The target was an EthD family reductase from a Dehalococcoidia bacterium, possibly a single domain of the full protein. The binder was an antibody Fv.

Target sequence: MLTDMKCLFVVMMDIDEDKEADFNRVYDEEHIPILLQVPGVIDAARFKTSTEGAPKYVAIYEVENADVPESDAFREASDIGEWAPKIRPFTKNRSRIIYERI

Starting design: VH: QVQLPESGPRLVKPSETLSLTCSVSGELPFHSNIGYTWIRQHPGKGLEWIGNIIYKIGTNYSPSLKTRLTISIDTSKNQFYLRLNSATAADTAVYYCARAWAGRGGSEYGYQSIGVWGQGTTVTVSS VL: DIVMTQSPLSLPVTPGEPASISCRSSQSLVSSLGFSLLDWYLQKPGQSPQLLIYLATVRFSGVPDRFSGSGSGTYFTLKISRVEAEDVGVYYCMQSLTASPTFGQGTKVEIK

A model of the two together, with the target as the first chain:
């Protein structure tokens, strides 16, 4: 429930057009399921936008606290699988922002 | 798609060196998050992990084989290699090369999930 | 060395029937970072092994959702919700907690 969330980790990015199908497949089928294994990652969902001036894709992670996205476990998980060798080199305009509940 | 054909002599005499080559194809064949891996399977038996080389990080060898084993990589040829010295009949097996996902910083704590396997090549050690 | 013990070693099945294979490790497979470092592989007759499940529960890309993994620590289970004829072969668990991974002895799944 949105009202129960204590901390969000928000990752936005663009992807080269010719890599977009693989980007979405690897993100949804591999990367998100792996990151959900990280201690302190509670849930995750991905969204896209057509709004100009914003990165096209966002991944939103519900996390236990602001330390989770910077943890060794999170960093290790983000490198498992095809994401690091096949997808990451083609990502652009990345932002990583942590939001805490007020 | 990554493909991993194995090549090398199929017959090795006892006391000689067993040498195999694995050719790696694909858009980005070598990455430091990948363990370039050898596995073997003795006739009628299960799988035995032999060792790996993690690009730009280092090597890990099965304790039972490490005194005889060398795994190396040649990025200019897109190949990695197995050398097993002082072969005996007990080394007769199907040998697979493989590509495993390894975590950042090497293999001490694993993440050696083996996602891509070669077809395997049978090596017989006999006089 | 971490010893991996599978049960059963032979599993005759009827297509459409569920199947379950267990794997026990001689020590916990939870890494210092909190991951369960247990994989499941299938070797179909005459083929190379293929990865099914990694991190105990994560399906490898292209693996049908009838395959699921569960467990943590020292006891793990692979389930096939509805066996198909193409699922025959030998299933192996593998730990990768240590720098020298070890496989279980295998479970042969075959049609009755």
């Amino acid at each position: 429930m949105l009202t129960d969330m204590k901390c969000l980790f928000v990752v936005m990015m663009d992807i080269d057009e010719d890599k977009e199908a693989d980007f979405n497949r690897v993100y949804d089928e591999e990367h998100i399921p792996i990151l959900l294994q990280v201690p302190g990652v509670i849930d995750a969902a991905r969204f896209k936008t057509s709004t100009e001036g914003a990165p096209k894709y966002v991944a939103i992670y519900e996390v236990e606290n602001a330390d989770v996205p910077e943890s060794d476990a999170f960093r290790e998980a983000s490198d498992i699988g095809e994401w690091a060798p096949k997808i990451r080199p083609f990502t652009k305009n990345r932002s990583r922002i942590i939001y805490e509940r007020i | 798609q990554v493909q991993l054909p194995e090549s090398g002599p199929r017959l090795v005499k006892p006391s000689e060196t067993l040498s195999l080559t694995c050719s790696v194809s694909g858009e980005l064949p070598f990455h430091s998050n990948i363990g370039y891996t050898w596995i073997r399977q003795h006739p009628g038996k299960g799988l035995e992990w032999i060792g790996n080389i993690i690009y730009k990080i280092g090597t890990n060898y099965s304790p039972s084989l490490k005194t005889r084993l060398t795994i190396s990589i040649d990025t200019s040829k897109n190949q990695f290699y197995l050398r097993l010295n002082s072969a005996t009949a007990a080394d007769t097996a199907v040998y697979y090369c493989a590509r495993a996902w390894a975590g950042r910083g090497g293999s001490e704590y694993g993440y050696q999930s083996i996602g891509v396997w070669g077809q395997g090549t049978t090596v017989t050690v006999s006089s | 060395d971490i010893v991996m013990t599978q049960s059963p070693l032979s599993l005759p099945v009827t297509p459409g029937e569920p199947a379950s294979i267990s794997c026990r490790s001689s020590q916990s497979l939870v890494s210092s970072l909190g991951f369960s470092l247990l994989d499941w592989y299938l070797q179909k007759p005459g083929q190379s092994p293929q990865l099914l499940i990694y991190l105990a529960t994560v399906r490898f890309s292209g693996v049908p959702d009838r395959f699921s993994g569960s467990g943590s620590g020292t006891y793990f289970t692979l389930k096939i919700s509805r066996v198909e004829a193409e699922d025959v072969g030998v299933y192996y668990c593998m730990q990768s907690l240590t720098a020298s991974p070890t496989f279980g002895q295998g479970t042969k799944v075959e049609i009755k």

The site combined helical surface, including I34, Q37 and the stretch from D72 to D79, with loop residues such as V38, I80, E82 and P85. Heavy and light chain residues carry the prefixes H: and L:, target residues carry none, and numbering is sequential along each chain. All structures and outcomes here were computed by a prediction model, and none was measured. Each round modified the baseline, the best design up to that point.

## Round 1

In H:E27N + H:R104D + L:L55Q, H:E27 had formed a salt bridge with K19 and L:L55 had packed against I34. H:R104 had hydrogen-bonded to E76 through backbone, close to the like-charged R75.

The combination was predicted to be severely damaging, and the model could not place the antibody reliably. Losing a charge pair and a hydrophobic contact may have contributed, as may putting aspartate near the acidic E76 and D79.

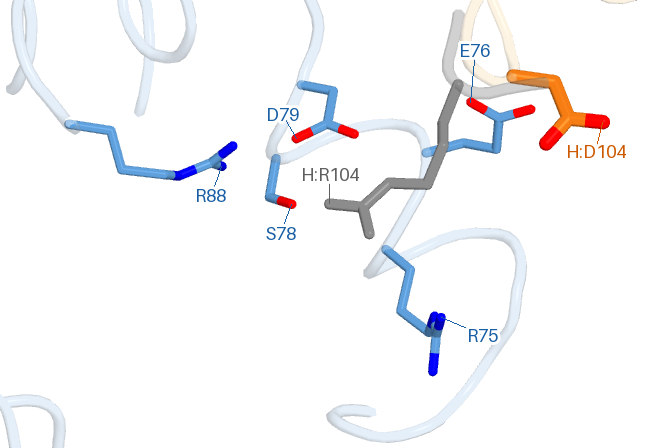
H:R104D near R75, E76 and D79, with the old side chain gray, the new one orange and target residues blue. The close-ups each come from a single predicted structure, whose polar contacts are dashed; some don't hold up in repeat predictions, and the text doesn't count them.

## Round 2

H:L28F + H:H31Y + L:Y54P replaced a leucine that grazed P85 and P89, a histidine resting on P85 and a framework tyrosine lying against I34.

The modelled interaction got far weaker, with no dependable pose. Proline could have distorted the backbone leading into CDR-L2, although the larger rings near P85 were also suspects.

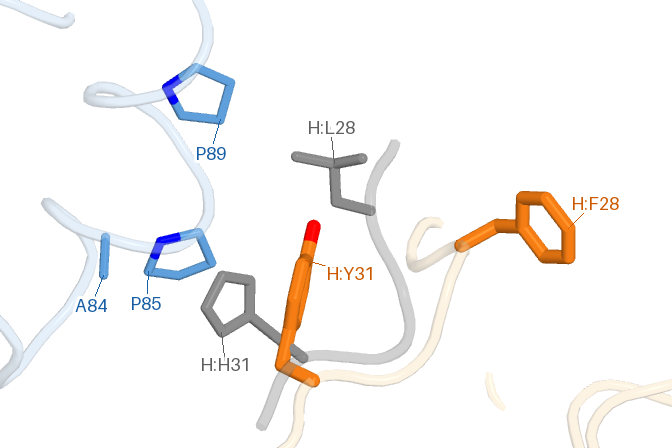
H:H31Y and H:L28F beside A84, P85 and P89.

## Round 3

Next came H:Y111K + L:L33M + L:S61K. H:Y111 had covered E76 and I80, L:L33 had sat against D72, A73 and E76, and L:S61 had hydrogen-bonded to R25.

Heavy damage was predicted, and the placement became uncertain. One lysine may have suited the hydrophobic I80 poorly and the other may have been repelled by R25, but the effects could not be separated.

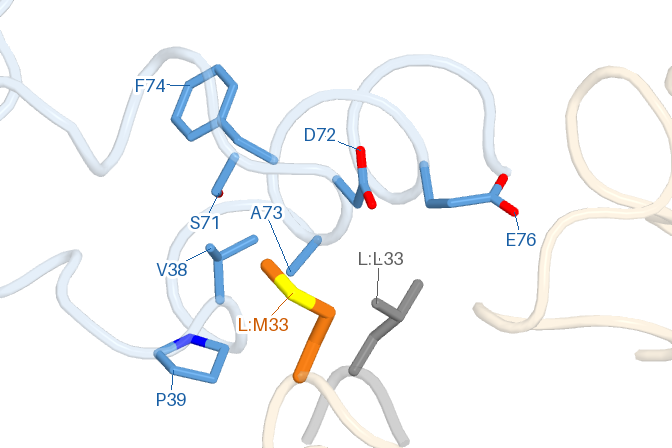
L:L33M among D72, A73 and E76.

## Round 4

H:I34Y + L:R59H + L:T98Q involved residues with little hold on the target. L:R59 had brushed E29, and the other two had made no consistent contact.

This set was predicted to be advantageous and became the baseline. H:Y34 hydrogen-bonded to E82 and packed against E82 and P85, while L:H59 still only brushed E29 and L:Q98 stayed clear. Nearby, H:L28 settled onto P85 and H:N33 hydrogen-bonded to the D79 backbone. Tyrosine's reach and hydroxyl offered a plausible explanation, though no variant isolated it from its partners.

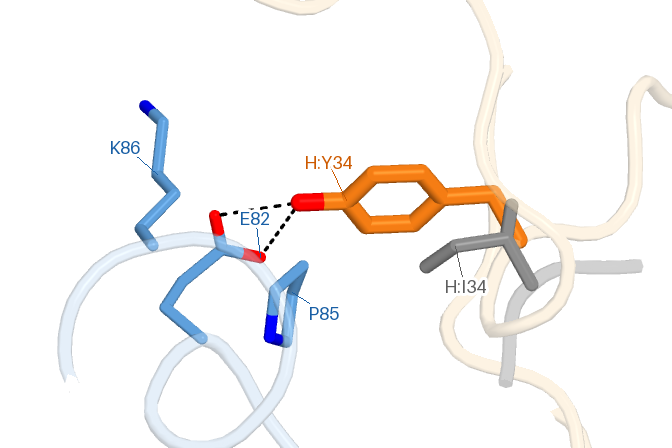
H:I34Y with E82, P85 and K86.

## Round 5

H:Y111F removed the hydroxyl from a CDR-H3 ring that, in the current baseline, packed against I80.

The modelled interaction got stronger, and the substitution was carried forward. Phenylalanine kept the I80 contact, while H:N33 gained packing on P85 and L:L55 on Q37. A wholly nonpolar ring probably matched isoleucine better, with no hydroxyl needing a partner.

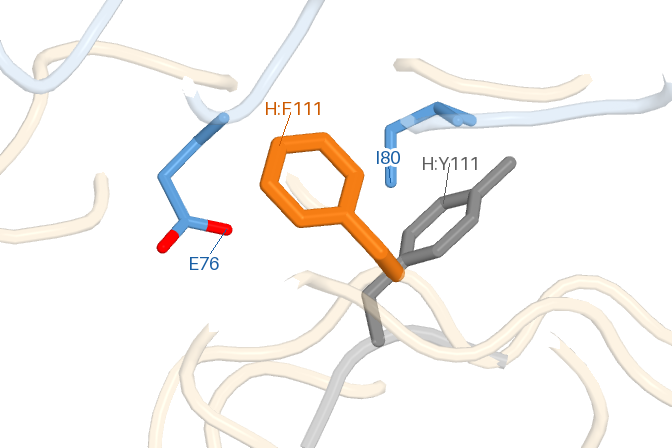
H:Y111F next to E76 and I80.

## Round 6

Before H:L28N + L:F35W + L:L55K, H:L28 had rested on P85 and L:L55 on I34 and Q37. L:F35 had nestled among Q37, V38, A73 and A77.

The result was a much weaker modelled interaction, without a trustworthy pose. Polar replacements for both leucines may have cost hydrophobic packing, and tryptophan may have been too bulky for its niche.

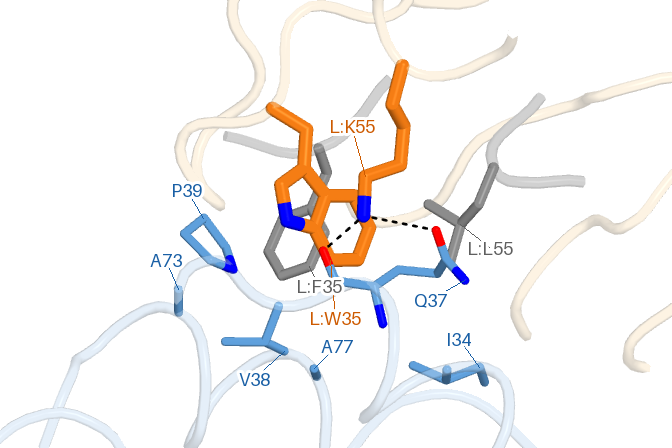
L:F35W and L:L55K with I34, Q37, V38, A73 and A77.

## Round 7

H:H31Y + H:R99Y + H:F111V altered the histidine on P85, the phenylalanine on I80 and an arginine that formed a salt bridge with E82 near the like-charged K86.

Together they were predicted to be very damaging. None of the new residues held a lasting contact, and H:N33 and H:Y34 lost their hydrogen bonds to D79 and E82. The light chain gained contacts with R25, E30 and I34. The heavy chain seemed to have loosened, perhaps for want of both the charge pair and the ring.

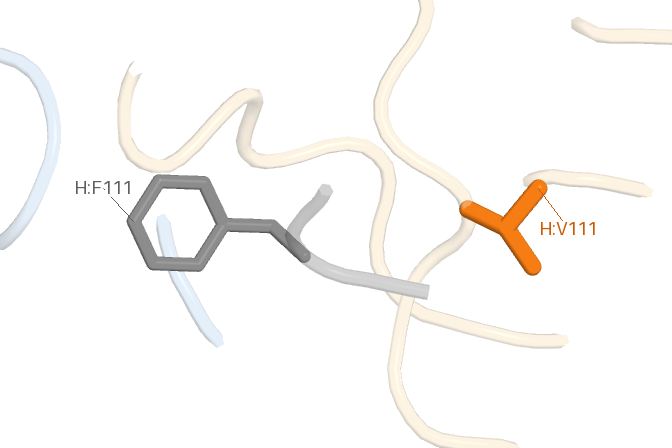
Close-up of H:F111V.

## Round 8

H:Y34E + H:G105S + L:L33V changed the tyrosine engaging E82 and P85, a glycine skimming E76, and the leucine against D72, A73 and E76.

The modelled interaction weakened sharply. H:E34 made no stable contact, H:S105 still skimmed E76, and L:V33 reached only A73. The H:R99 salt bridge disappeared, along with packing by H:L28 and H:N33 on P85. Repulsion between the new glutamate and E82 was a likely contributor, though it was not tested alone.

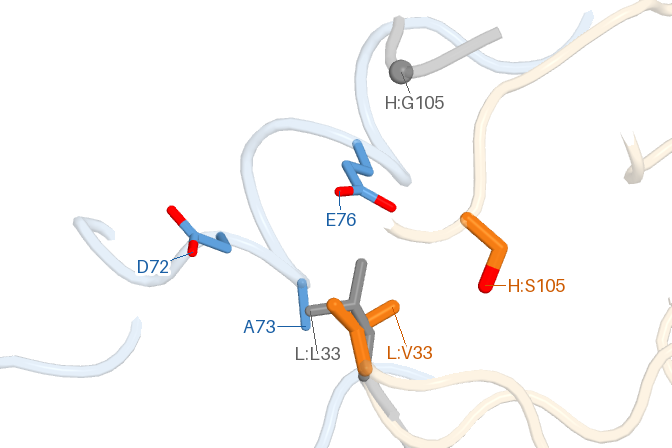
L:L33V and H:G105S near D72, A73 and E76.

## Round 9

L:F35V by itself replaced the CDR-L1 ring among Q37, V38, A73 and A77.

It was predicted to be highly damaging. The antibody adopted a different pose, with L:V35 against I34. The short, branched valine probably could not fill the space that had helped position the light chain.

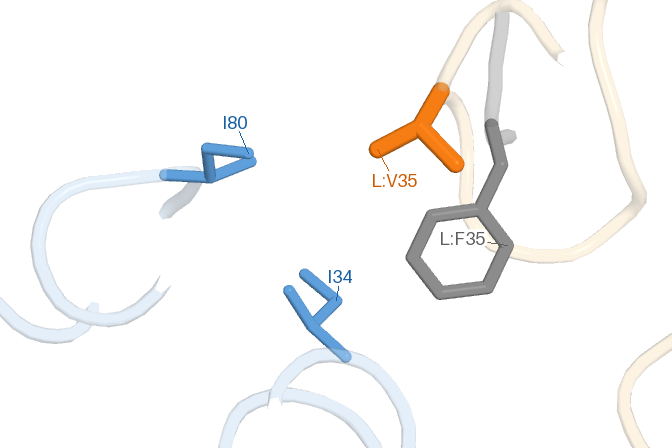
L:F35V shown with I34 and I80.

## Round 10

In H:L28F + H:F111H + L:S61N, the outgoing leucine had touched P85 and the phenylalanine I80. The serine's hydrogen-bond partner was by now E29.

The modelled interaction came out far weaker. H:F28 packed on P85 and K86 and H:H111 stayed on I80, but L:N61 only grazed R25 and E29. Packing of H:N33 on P85 and L:L55 on Q37 also lapsed. The lost hydrogen bond or the more polar ring against I80 could have been responsible.

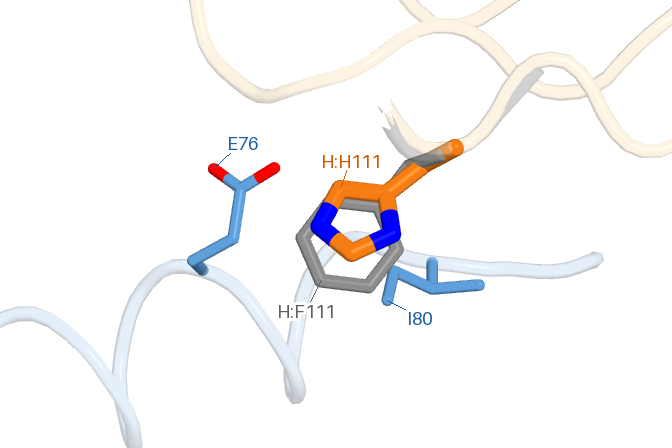
H:F111H beside E76 and I80.

## Round 11

H:G105S, previously part of round 8, was tried alone at the CDR-H3 glycine that skimmed E76.

The prediction was one of severe damage, with no reliable placement. So faint a contact did not explain this. Glycine may have allowed a loop shape that serine disfavors, although the serine-bearing variant of round 8 had still yielded a pose.

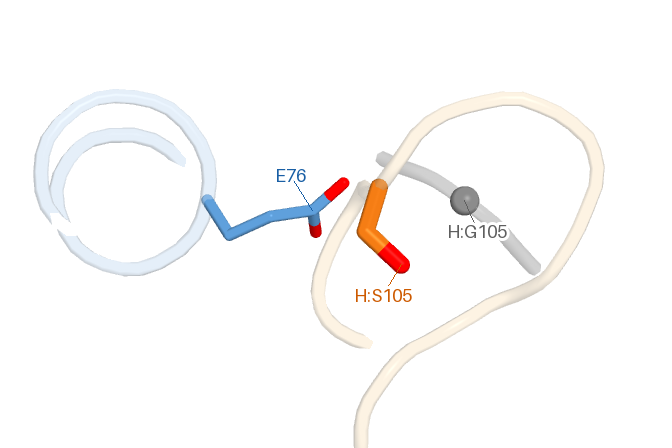
H:G105S near E76.

## Round 12

H:H31V + H:N33R + L:L55S replaced the histidine and asparagine that lay on P85, the latter also bonded to the D79 backbone, and the leucine against I34 and Q37.

A far weaker modelled interaction followed, and the pose was left unresolved. Valine and serine may have been too small to preserve the packing, and arginine too long for asparagine's hydrogen bond.

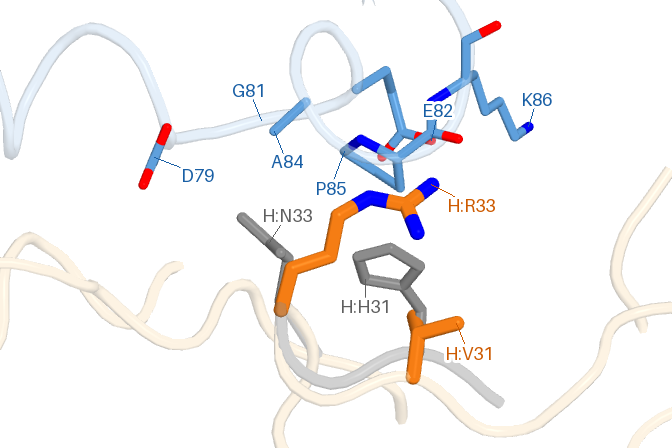
H:N33R and H:H31V with D79, E82 and P85.

## Round 13

L:F35L returned to the phenylalanine surrounded by Q37, V38, A73 and A77.

Leucine was predicted to be tolerated, performing about as well as the baseline, which was retained. L:L35 packed only on Q37, and H:W101 lost its contact with I80. Taken with round 9, this suggested that hydrophobic reach mattered more here than aromaticity.

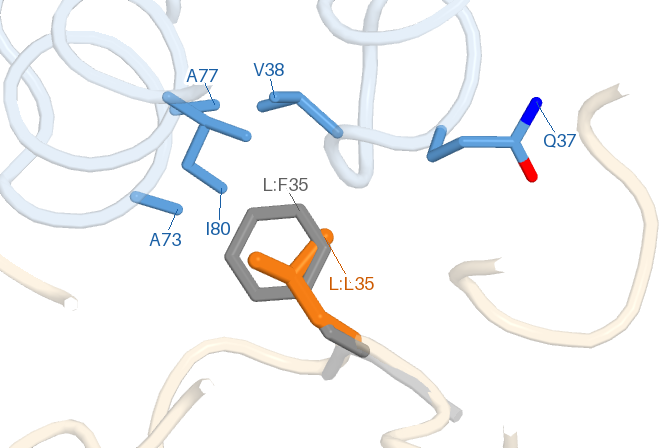
L:F35L with Q37, V38, A73 and A77.

## Round 14

H:W101N exchanged a CDR-H3 tryptophan that lay against E30, I80 and G81 and hydrogen-bonded to E82.

The modelled interaction got much weaker. Asparagine managed only a hydrogen bond to the G81 backbone. H:Y34 stopped packing on E82, and H:R104 lost its backbone bond to E76. The broad indole probably both covered the target loop and supported neighboring contacts, which a small amide could not do.

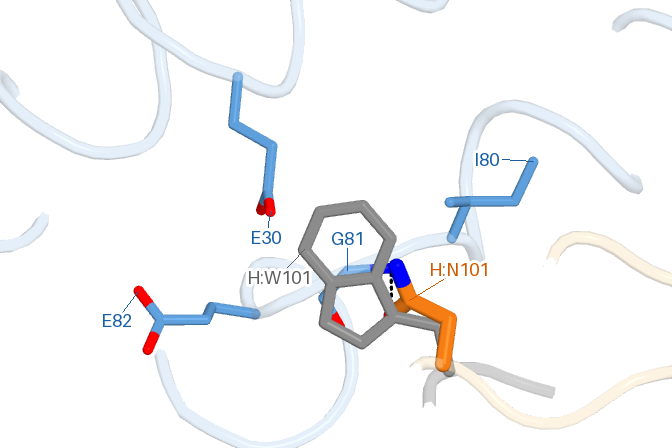
H:W101N among E30, I80, G81 and E82.

## Round 15

L:V58A trimmed a CDR-L2 valine that packed against Q37.

This was predicted to be strongly damaging, and the model no longer settled on a convincing pose. The valine may have steadied its loop against the helix, but that contact alone did not account for so large an effect.

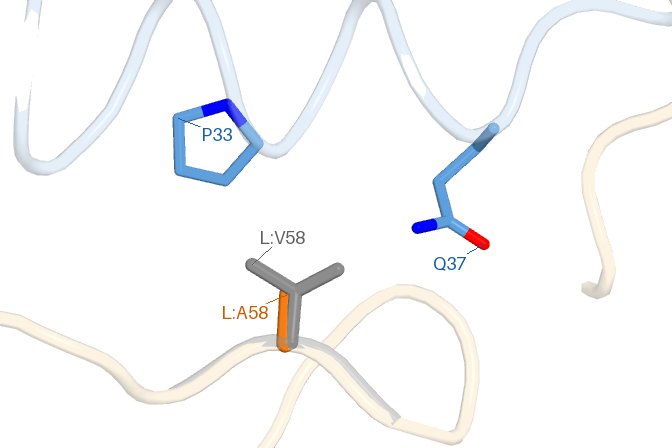
L:V58A beside P33 and Q37.

## Round 16

H:G115H added a side chain at a CDR-H3 position that had made no consistent target contact.

The substitution was predicted to be advantageous and was kept. Histidine itself only just reached E82. Elsewhere, H:L28 gained packing on K86, H:R104 on D79 and L:F35 on E76, while H:N33 left P85 and H:W101 left I80. The benefit may have been indirect, through a shift in loop shape.

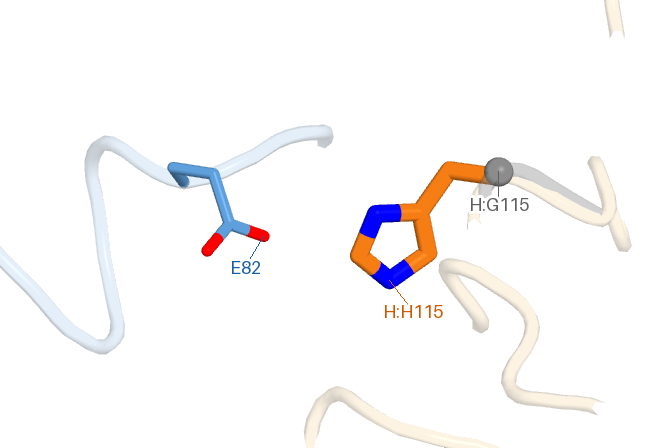
H:G115H near E82.

## The final design

The best design came from round 16 and carried H:I34Y + H:Y111F + H:G115H + L:R59H + L:T98Q. Its modelled interaction was far stronger than that of the start, and its interface was predicted with confidence.

Final design: VH: QVQLPESGPRLVKPSETLSLTCSVSGELPFHSNYGYTWIRQHPGKGLEWIGNIIYKIGTNYSPSLKTRLTISIDTSKNQFYLRLNSATAADTAVYYCARAWAGRGGSEYGFQSIHVWGQGTTVTVSS VL: DIVMTQSPLSLPVTPGEPASISCRSSQSLVSSLGFSLLDWYLQKPGQSPQLLIYLATVHFSGVPDRFSGSGSGTYFTLKISRVEAEDVGVYYCMQSLQASPTFGQGTKVEIK

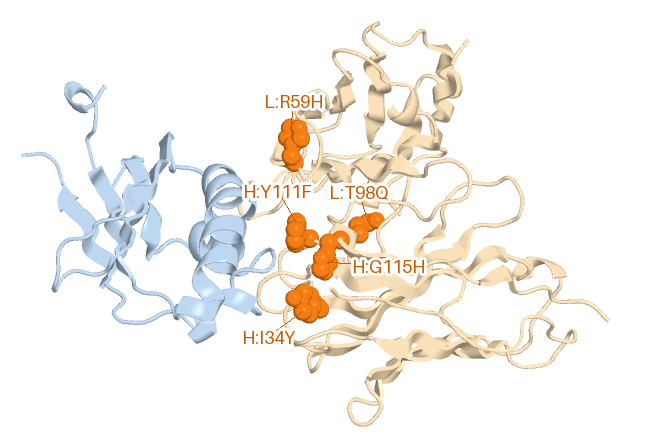
The final complex, with the target pale blue, the binder pale orange and side chains differing from the start as orange spheres.

## What the predictions favored

On the heavy chain, the predictions favored a large aromatic at H:W101 over G81 and E82, and a nonpolar ring at H:F111 against I80. E82 was further held by hydrogen bonding from H:Y34 and the positive charge of H:R99, while H:L28 and H:H31 covered P85, though these four were never varied singly. Glycine was preferred to serine at H:105, and histidine to glycine at H:115.

On the light chain, they favored a sizeable hydrophobic residue, phenylalanine or leucine, at L:35, and valine over alanine at L:58. Packing by L:L33 on A73 and by L:Y54 and L:L55 on I34 persisted in every baseline, as did the H:E27 salt bridge with K19.

The clearest things to avoid were small side chains at H:101, L:35 and L:58, and serine at H:105. Acidic residues facing E76 or E82, and polar ones facing I34 or I80, also accompanied weaker modelled interactions, but only in combined substitutions.